A lone tyrosine in a loop, flanked by acidic residues, marked one end of the site on the target, an ABM domain-containing protein. A helical stretch bearing lysine and arginine and a second loop completed the surface offered to a 90-residue minibinder. All structures and binding changes described here were computed from predicted interfaces rather than measured.

Target sequence: MPGEVRVLVHQAAYDDEELAAVRAAYHRVSARMAKVPGMLGNELLRSPADPTALVVVSRWRDMAAFRAWEQGAGHKDDTAPLRPYRDSRLDVPFGIYEVDAEY

Starting binder: LLEGLKPEYRERFLNIMKRLSDVDKGKYKDPAAALDKIAKELEKMLKKSNDSKVDYVIFKLTGTVRKLLAADRRAKKMKRMATGEGLKNQ

A model of the two together, with the target as the first chain:
């Protein structure tokens, strides 16, 4: 839907132990975020070309909903389990996008 | 990576980078212990930092620590499997 927001957070898991930890953290974060106003859902993606690269994609109703959560007191605690696994191979391990078009 | 940092931070980061290089070269008897110590130093530095450039360097070096810890776990797993595989193939 135009006007929706997609937030991509790049994660890295360098072995099976880290992959298991990222998966567990993703599920805990998703459970915490289930009731956040304007959160439409999220997904954990794995790269077939680079098995160590993952992305968490969250979907938001609009930018205002995302910014309200981002500026709120609980957002750090909501995402804390995933924070250690942000992909340090990237200078900026996240991106914020507005949906411009969709089919 | 270290350009523009205060000399105290630059010296500290160069020390950490040397220790990480030594781990990668196999110079530590217990690589996991050496890496854990570096991780704790980086965590302490992050808590005290109010400089975004310092935070960025800590982020990058922490990623290197994680990569080397994973490599150490893999090497230890391969050694255990090779030892067991070698006995079975004898």
């Amino acid at each position: 839907m135009p006007g929706e927001v997609r937030v991509l957070v790049h994660q890295a898991a360098y072995d099976d132990e880290e992959l298991a930890a990222v998966r567990a953290a993703y599920h805990r974060v998703s459970a915490r975020m289930a009731k956040v106003p304007g959160m439409l859902g999220n997904e954990l993606l794995r790269s077939p070309a680079d098995p160590t690269a993952l992305v968490v994609v969250s979907r938001w109703r609009d930018m205002a909903a995302f910014r309200a959560w981002e500026q709120g007191a609980g957002h750090k605690d909501d995402t804390a389990p995933l924070r250690p696994y942000r992909d340090s191979r990237l200078d900026v391990p996240f991106g914020i996008y507005e949906v411009d078009a969709e089919y | 990576l270290l350009e523009g940092l205060k000399p105290e931070y630059r010296e500290r980061f160069l020390n950490i980078m040397k220790r990480l290089s030594d781990v990668d070269k196999g110079k530590y008897k217990d690589p996991a212990a050496a890496l854990d110590k570096i991780a704790k130093e980086l965590e302490k530095m992050l808590k005290k930092s109010n400089d975004s450039k310092v935070d960025y360097v800590i982020f990058k070096l922490t990623g290197t620590v994680r990569k080397l810890l994973a490599a150490d776990r893999r090497a230890k797993k391969m050694k255990r499997m090779a030892t067991g595989e070698g006995l079975k193939n004898q």

Each design introduced mutations into the baseline, the best binder found up to that point.

## Design 1: positions 66 and 67

Mutating R to W at position 66 and K to F at position 67 gave a far poorer predicted binder. In the starting binder, R66 on helix 3 formed a salt bridge with target E18, hydrogen-bonded to the backbone of A12 and P84, and lay against Y14 and Y85. Binder K67 also touched Y14. The mutant could not be placed reliably, and the two effects could not be separated.

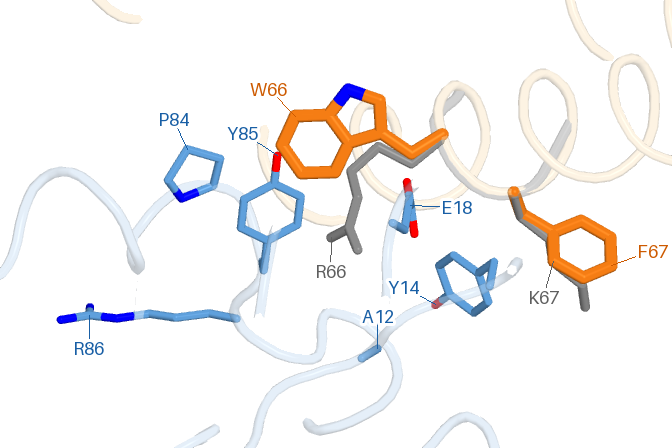
R to W at position 66 and K to F at position 67 are overlaid on the earlier pose near target Y14 and E18, with old side chains gray, new ones orange and target residues blue. Only one of the repeated predictions is pictured each time, with dashes for its possible hydrogen bonds; only those that persist from model to model count as bonds in the text.

## Design 2: position 73

R to N at position 73 was predicted to be severely damaging. The arginine had formed salt bridges with target D15 and E17. Short, neutral asparagine presumably could not replace them, and no dependable complex emerged.

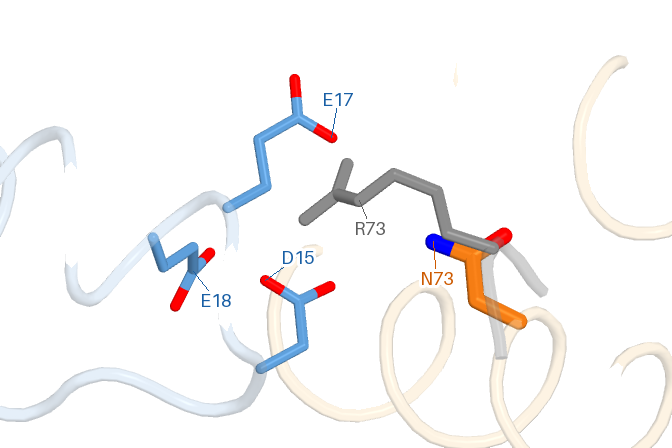
R to N at position 73 is shown beside target D15, E17 and E18.

## Design 3: positions 63 and 73

The calculation strongly disfavored G to I at position 63 combined with R to P at position 73. The glycine had only grazed target Y14 and S88, and the mutant's placement was uncertain. Crowding by isoleucine, loss of the arginine's salt bridges or helix distortion by proline could each have contributed.

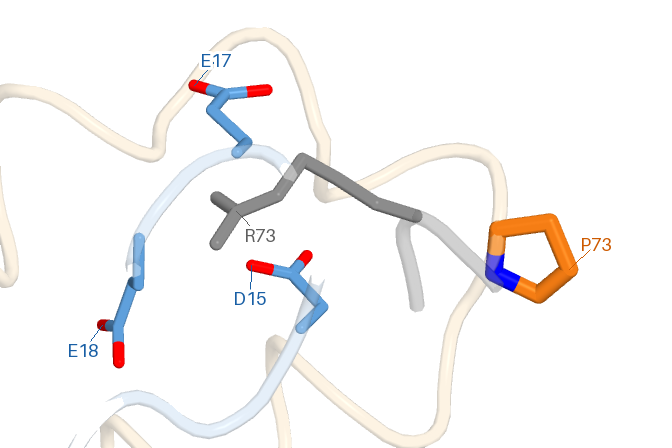
R to P at position 73 is overlaid on the earlier pose near target D15 and E17.

## Design 4: positions 59 and 66

With F to L at position 59 and R to P at position 66, predicted affinity decreased sharply. The phenylalanine had rested on target R86, S88 and P93. No reliable arrangement was found, plausibly because proline removed the arginine's network and disturbed helix 3, although leucine may have contributed.

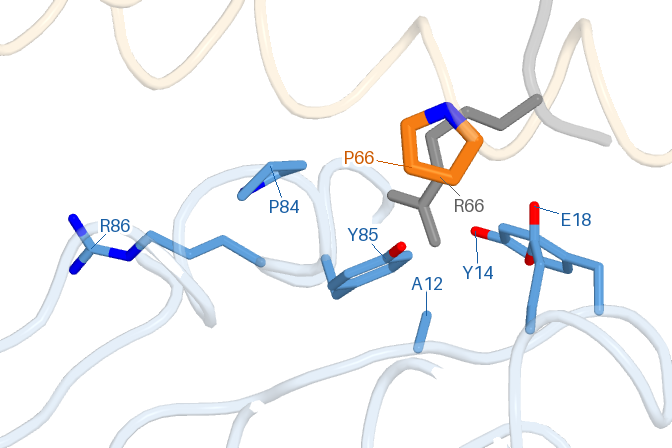
R to P at position 66 is shown with target A12, Y14, E18 and P84.

## Design 5: position 59

F to M at position 59 was predicted to be tolerated, without improving on the baseline. Methionine kept the packing against target S88 and P93 but not R86. Elsewhere, binder L46, S49 and R66 gained contacts with target R83, K76 and R86, respectively, while binder A70 left target Y14. A flexible hydrophobic chain apparently could stand in for the ring.

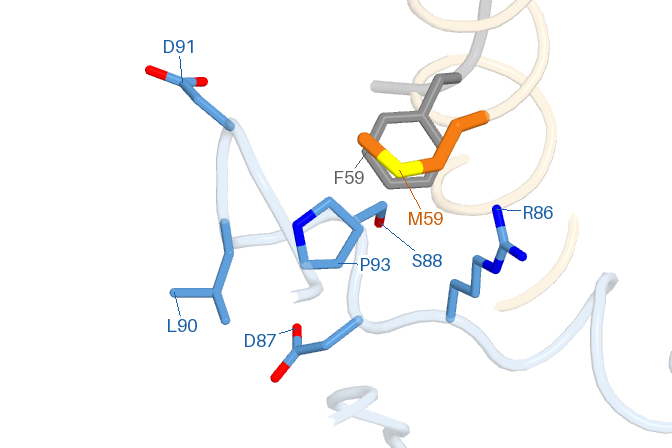
F to M at position 59 is shown against target R86, S88 and P93.

## Design 6: position 60

The design with K to H at position 60 was predicted to bind much worse. Lysine had paired with target D91 and hydrogen-bonded to the S88 backbone. Histidine, shorter and mostly uncharged, was probably ill suited to both roles, and the binding mode became uncertain.

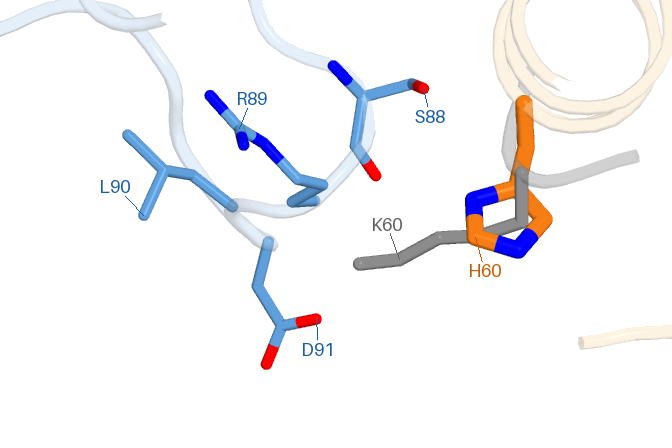
K to H at position 60 is shown near target S88 and D91.

## Design 7: position 70

A to L at position 70 left predicted affinity about the same and was not retained. Alanine had touched target Y14 and D15, whereas leucine touched Y14 and E18. Binder E43 and L46 gained contacts with target R83 and K76, respectively, but binder Y56, R66 and K67 lost interactions, so the changes may have canceled.

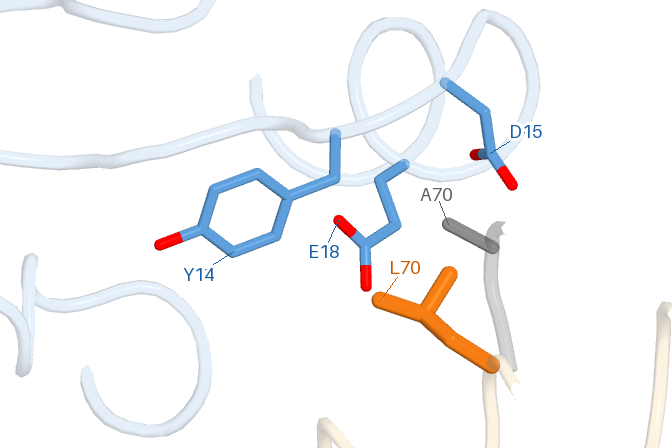
A to L at position 70 is shown with target Y14, D15 and E18.

## Design 8: position 66

R to K at position 66 was heavily disfavored by the calculation. Although the charge was conserved, no convincing complex remained. Arginine's broad guanidinium group was probably needed to engage target E18 and several backbone carbonyls at once.

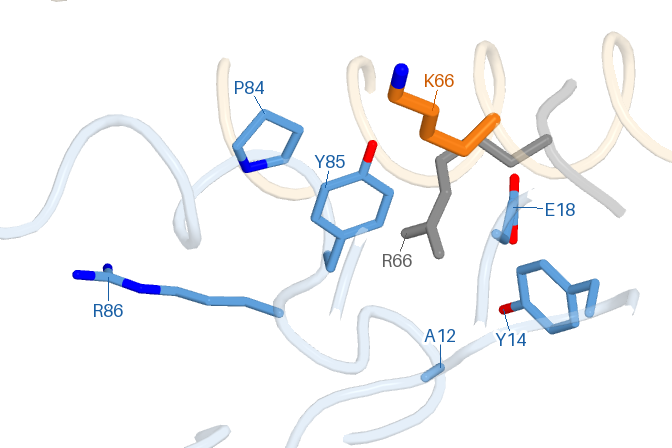
R to K at position 66 is shown among target A12, Y14, E18 and P84.

## Design 9: positions 59 and 60

Together, F to N at position 59 and K to F at position 60 made a much poorer predicted binder. It had no well-defined placement. Likely causes were reduced hydrophobic packing on the target loop around S88 and loss of the charge facing D91.

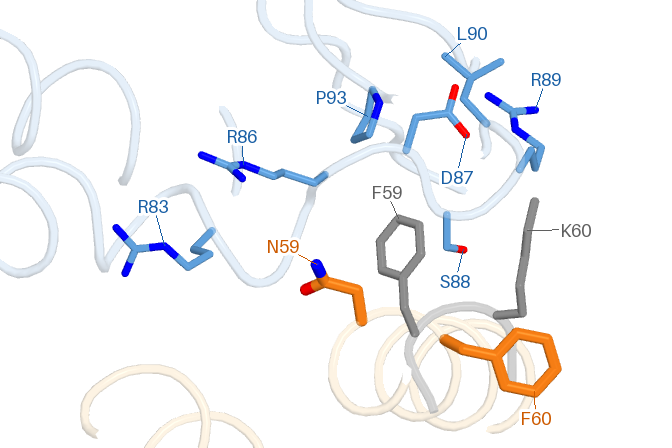
F to N at position 59 and K to F at position 60 are shown near target R86, S88 and P93.

## Design 10: position 60

K to E at position 60 greatly decreased predicted affinity. An acid replaced the lysine that had paired with target D91, so repulsion may explain why the binder could not be positioned with confidence.

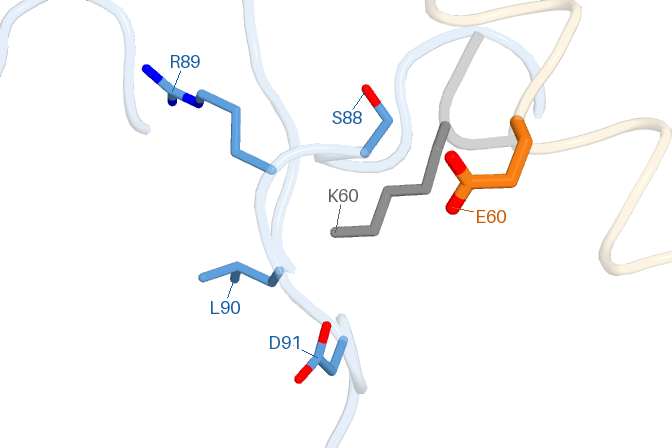
K to E at position 60 is shown beside target S88 and D91.

## Design 11: positions 24 and 57

D to A at position 24 and V to A at position 57 were predicted to be tolerated, and the baseline stood. Neither position, on helices 1 and 3 respectively, made steady contact with the target before or after mutation.

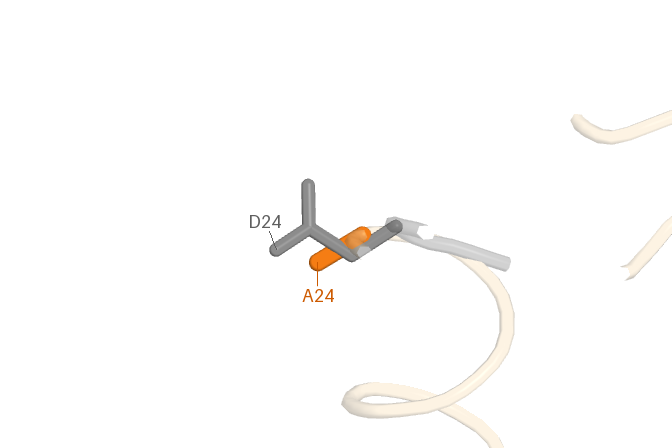
D to A at position 24 is shown with no target residue close enough to draw.

## Design 12: positions 59 and 70

Combining F to R at position 59 with A to P at position 70 was predicted to be highly damaging. Both original residues had packed against the target, and the mutant lacked a trustworthy pose. A charge at a packing position, a proline within helix 3, or both could have been responsible.

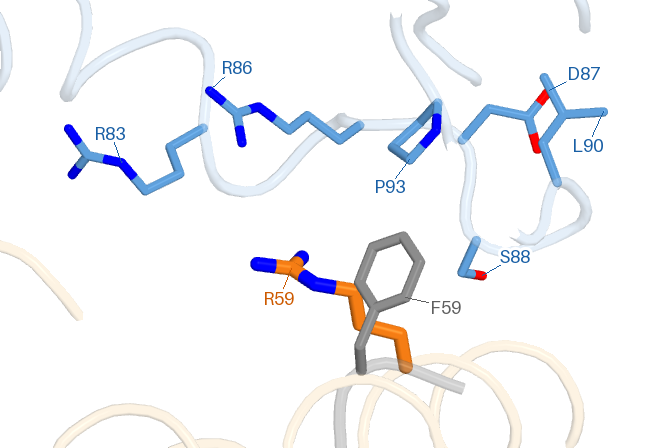
F to R at position 59 is overlaid on the earlier pose near target R86, S88 and P93.

## Design 13: position 60

K to Y at position 60 produced a far poorer predicted binder. As with histidine and glutamate, the complex was unresolved, suggesting that target D91 and the neighboring backbone called for lysine's reach and positive charge.

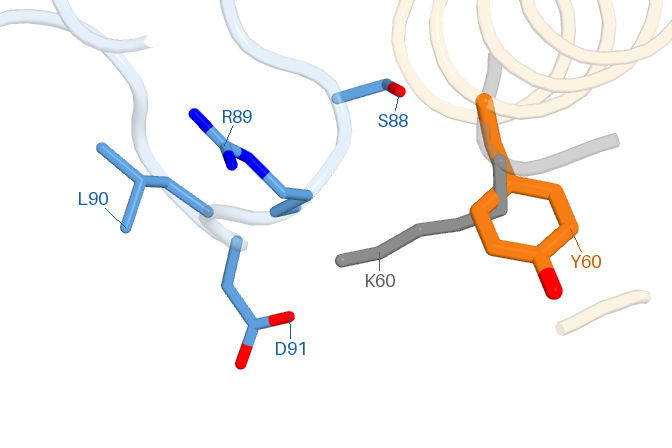
K to Y at position 60 is shown with target S88, L90 and D91.

## Design 14: position 70

A to W at position 70 was essentially neutral in the calculation and was not kept. Tryptophan preserved packing on target Y14 and hydrogen-bonded to D15, with the same gains and losses elsewhere as leucine. The position seemed to accept bulk without rewarding it.

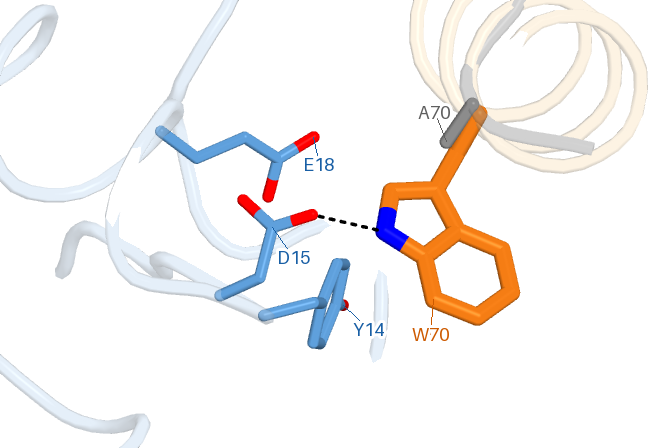
A to W at position 70 is shown near target Y14 and D15, with the old binder overlaid on the new pose.

## Design 15: position 56

With Y to K at position 56, the binder was predicted to bind worse. Tyrosine had hydrogen-bonded to target D91, which lysine scarcely reached. A complementary charge apparently offered little without suitable geometry.

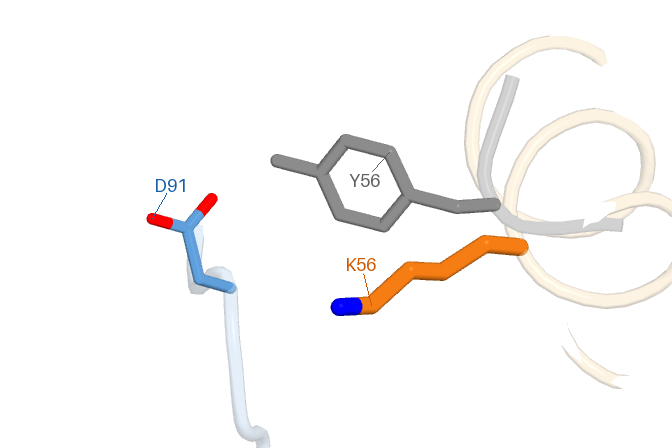
Y to K at position 56 is shown beside target D91.

## Design 16: positions 48 and 67

K to S at position 48 together with K to M at position 67 was predicted to be advantageous, and this design became the baseline. Position 48, on helix 2, had no lasting target contact in either form. Methionine lay against target Y14 as lysine had, and its uncharged chain may have suited the ring better. However, the contacts did not explain the gain, and neither mutation was tested alone.

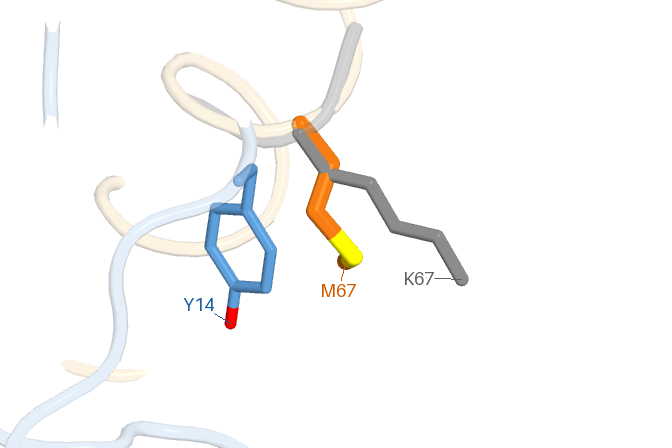
K to M at position 67 is shown against target Y14.

## Design 17: position 59

F to H at position 59 decreased predicted affinity relative to the new baseline. There, phenylalanine covered target R86, D87, S88 and P93. Histidine lost the D87 contact and added a hydrogen bond to the target's L90 backbone, which suggested that nonpolar packing mattered more than the extra bond.

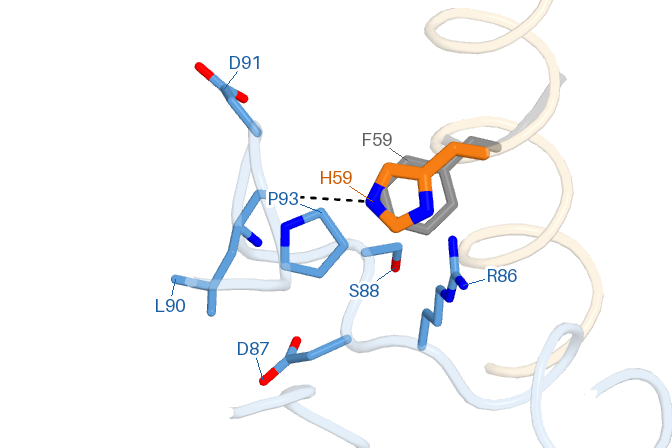
F to H at position 59 is shown with target R86, D87, S88, L90 and P93.

## Design 18: position 46

L to D at position 46 greatly increased predicted affinity and was carried into the baseline. Leucine, on helix 2, had made no steady target contact. Aspartate formed salt bridges with target K76 and R83, plus a backbone hydrogen bond to K76. Binder S49 and D55 also engaged K76, and binder T62 met target P84, while binder A70 lost its packing. The new charge probably anchored helix 2 to this basic patch.

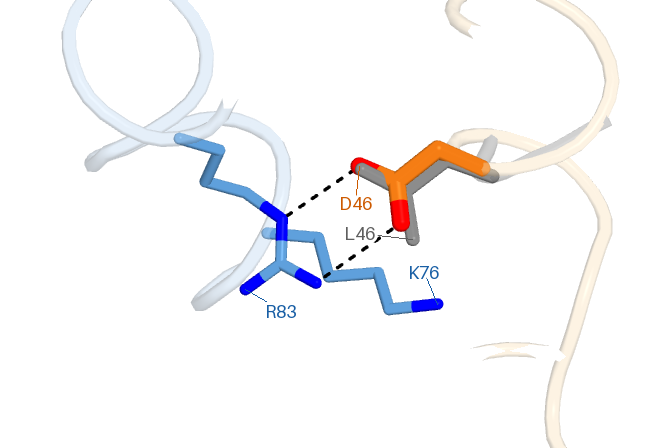
L to D at position 46 is shown near target K76 and R83, with the old binder overlaid on the new pose.

## Design 19: position 59

On this baseline, F to M at position 59 made little difference to predicted binding and was not adopted. Methionine retained target R86, S88 and P93 but not D87, and binder K60 lost a hydrogen bond to the target's L90 backbone. The remaining packing appeared sufficient.

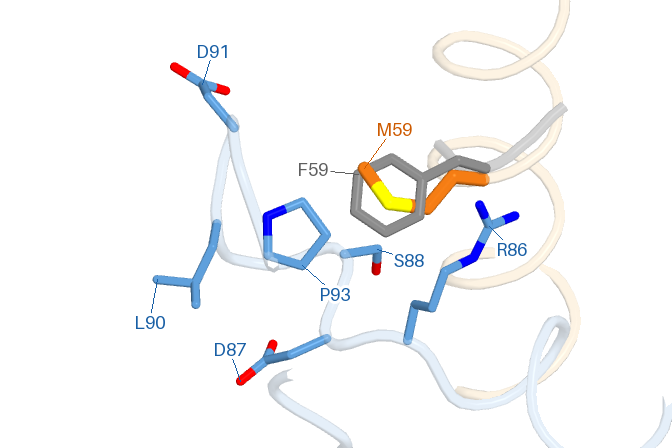
F to M at position 59 is shown beside target R86, D87, S88 and P93.

## What the predictions favored

Design 18 was the best overall, with a confidently modelled interface and far better predicted binding than the start. It carried L to D at position 46, K to S at position 48 and K to M at position 67.

Final binder: LLEGLKPEYRERFLNIMKRLSDVDKGKYKDPAAALDKIAKELEKMDKSSNDSKVDYVIFKLTGTVRMLLAADRRAKKMKRMATGEGLKNQ

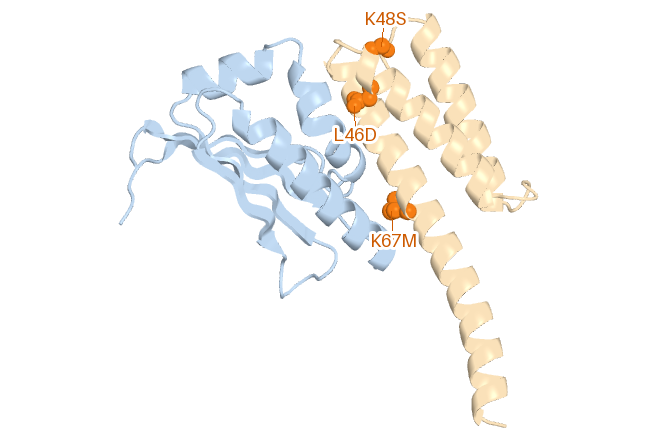
The final complex is shown with the target pale blue, the binder pale orange and side chains that differ from the start as orange spheres.

The predictions favored a binder that matched the target's charges patch by patch. On helix 3, this meant K60 facing target D91, R66 facing E18 and nearby backbone, and R73 facing D15 and E17. On helix 2, it meant D46 facing target K76 and R83. Among these charges, the calculation preferred a hydrophobic F or M at binder position 59 and tyrosine over lysine at 56. Binder M67 against target Y14 was favored in combination with S48, while position 70 accepted A, L or W.

The changes to avoid, by these predictions, were replacing binder K60, R66 or R73, even with lysine at 66, and placing polar residues at 59. Every design with a proline introduced into helix 3 was also strongly disfavored, although each carried a second mutation.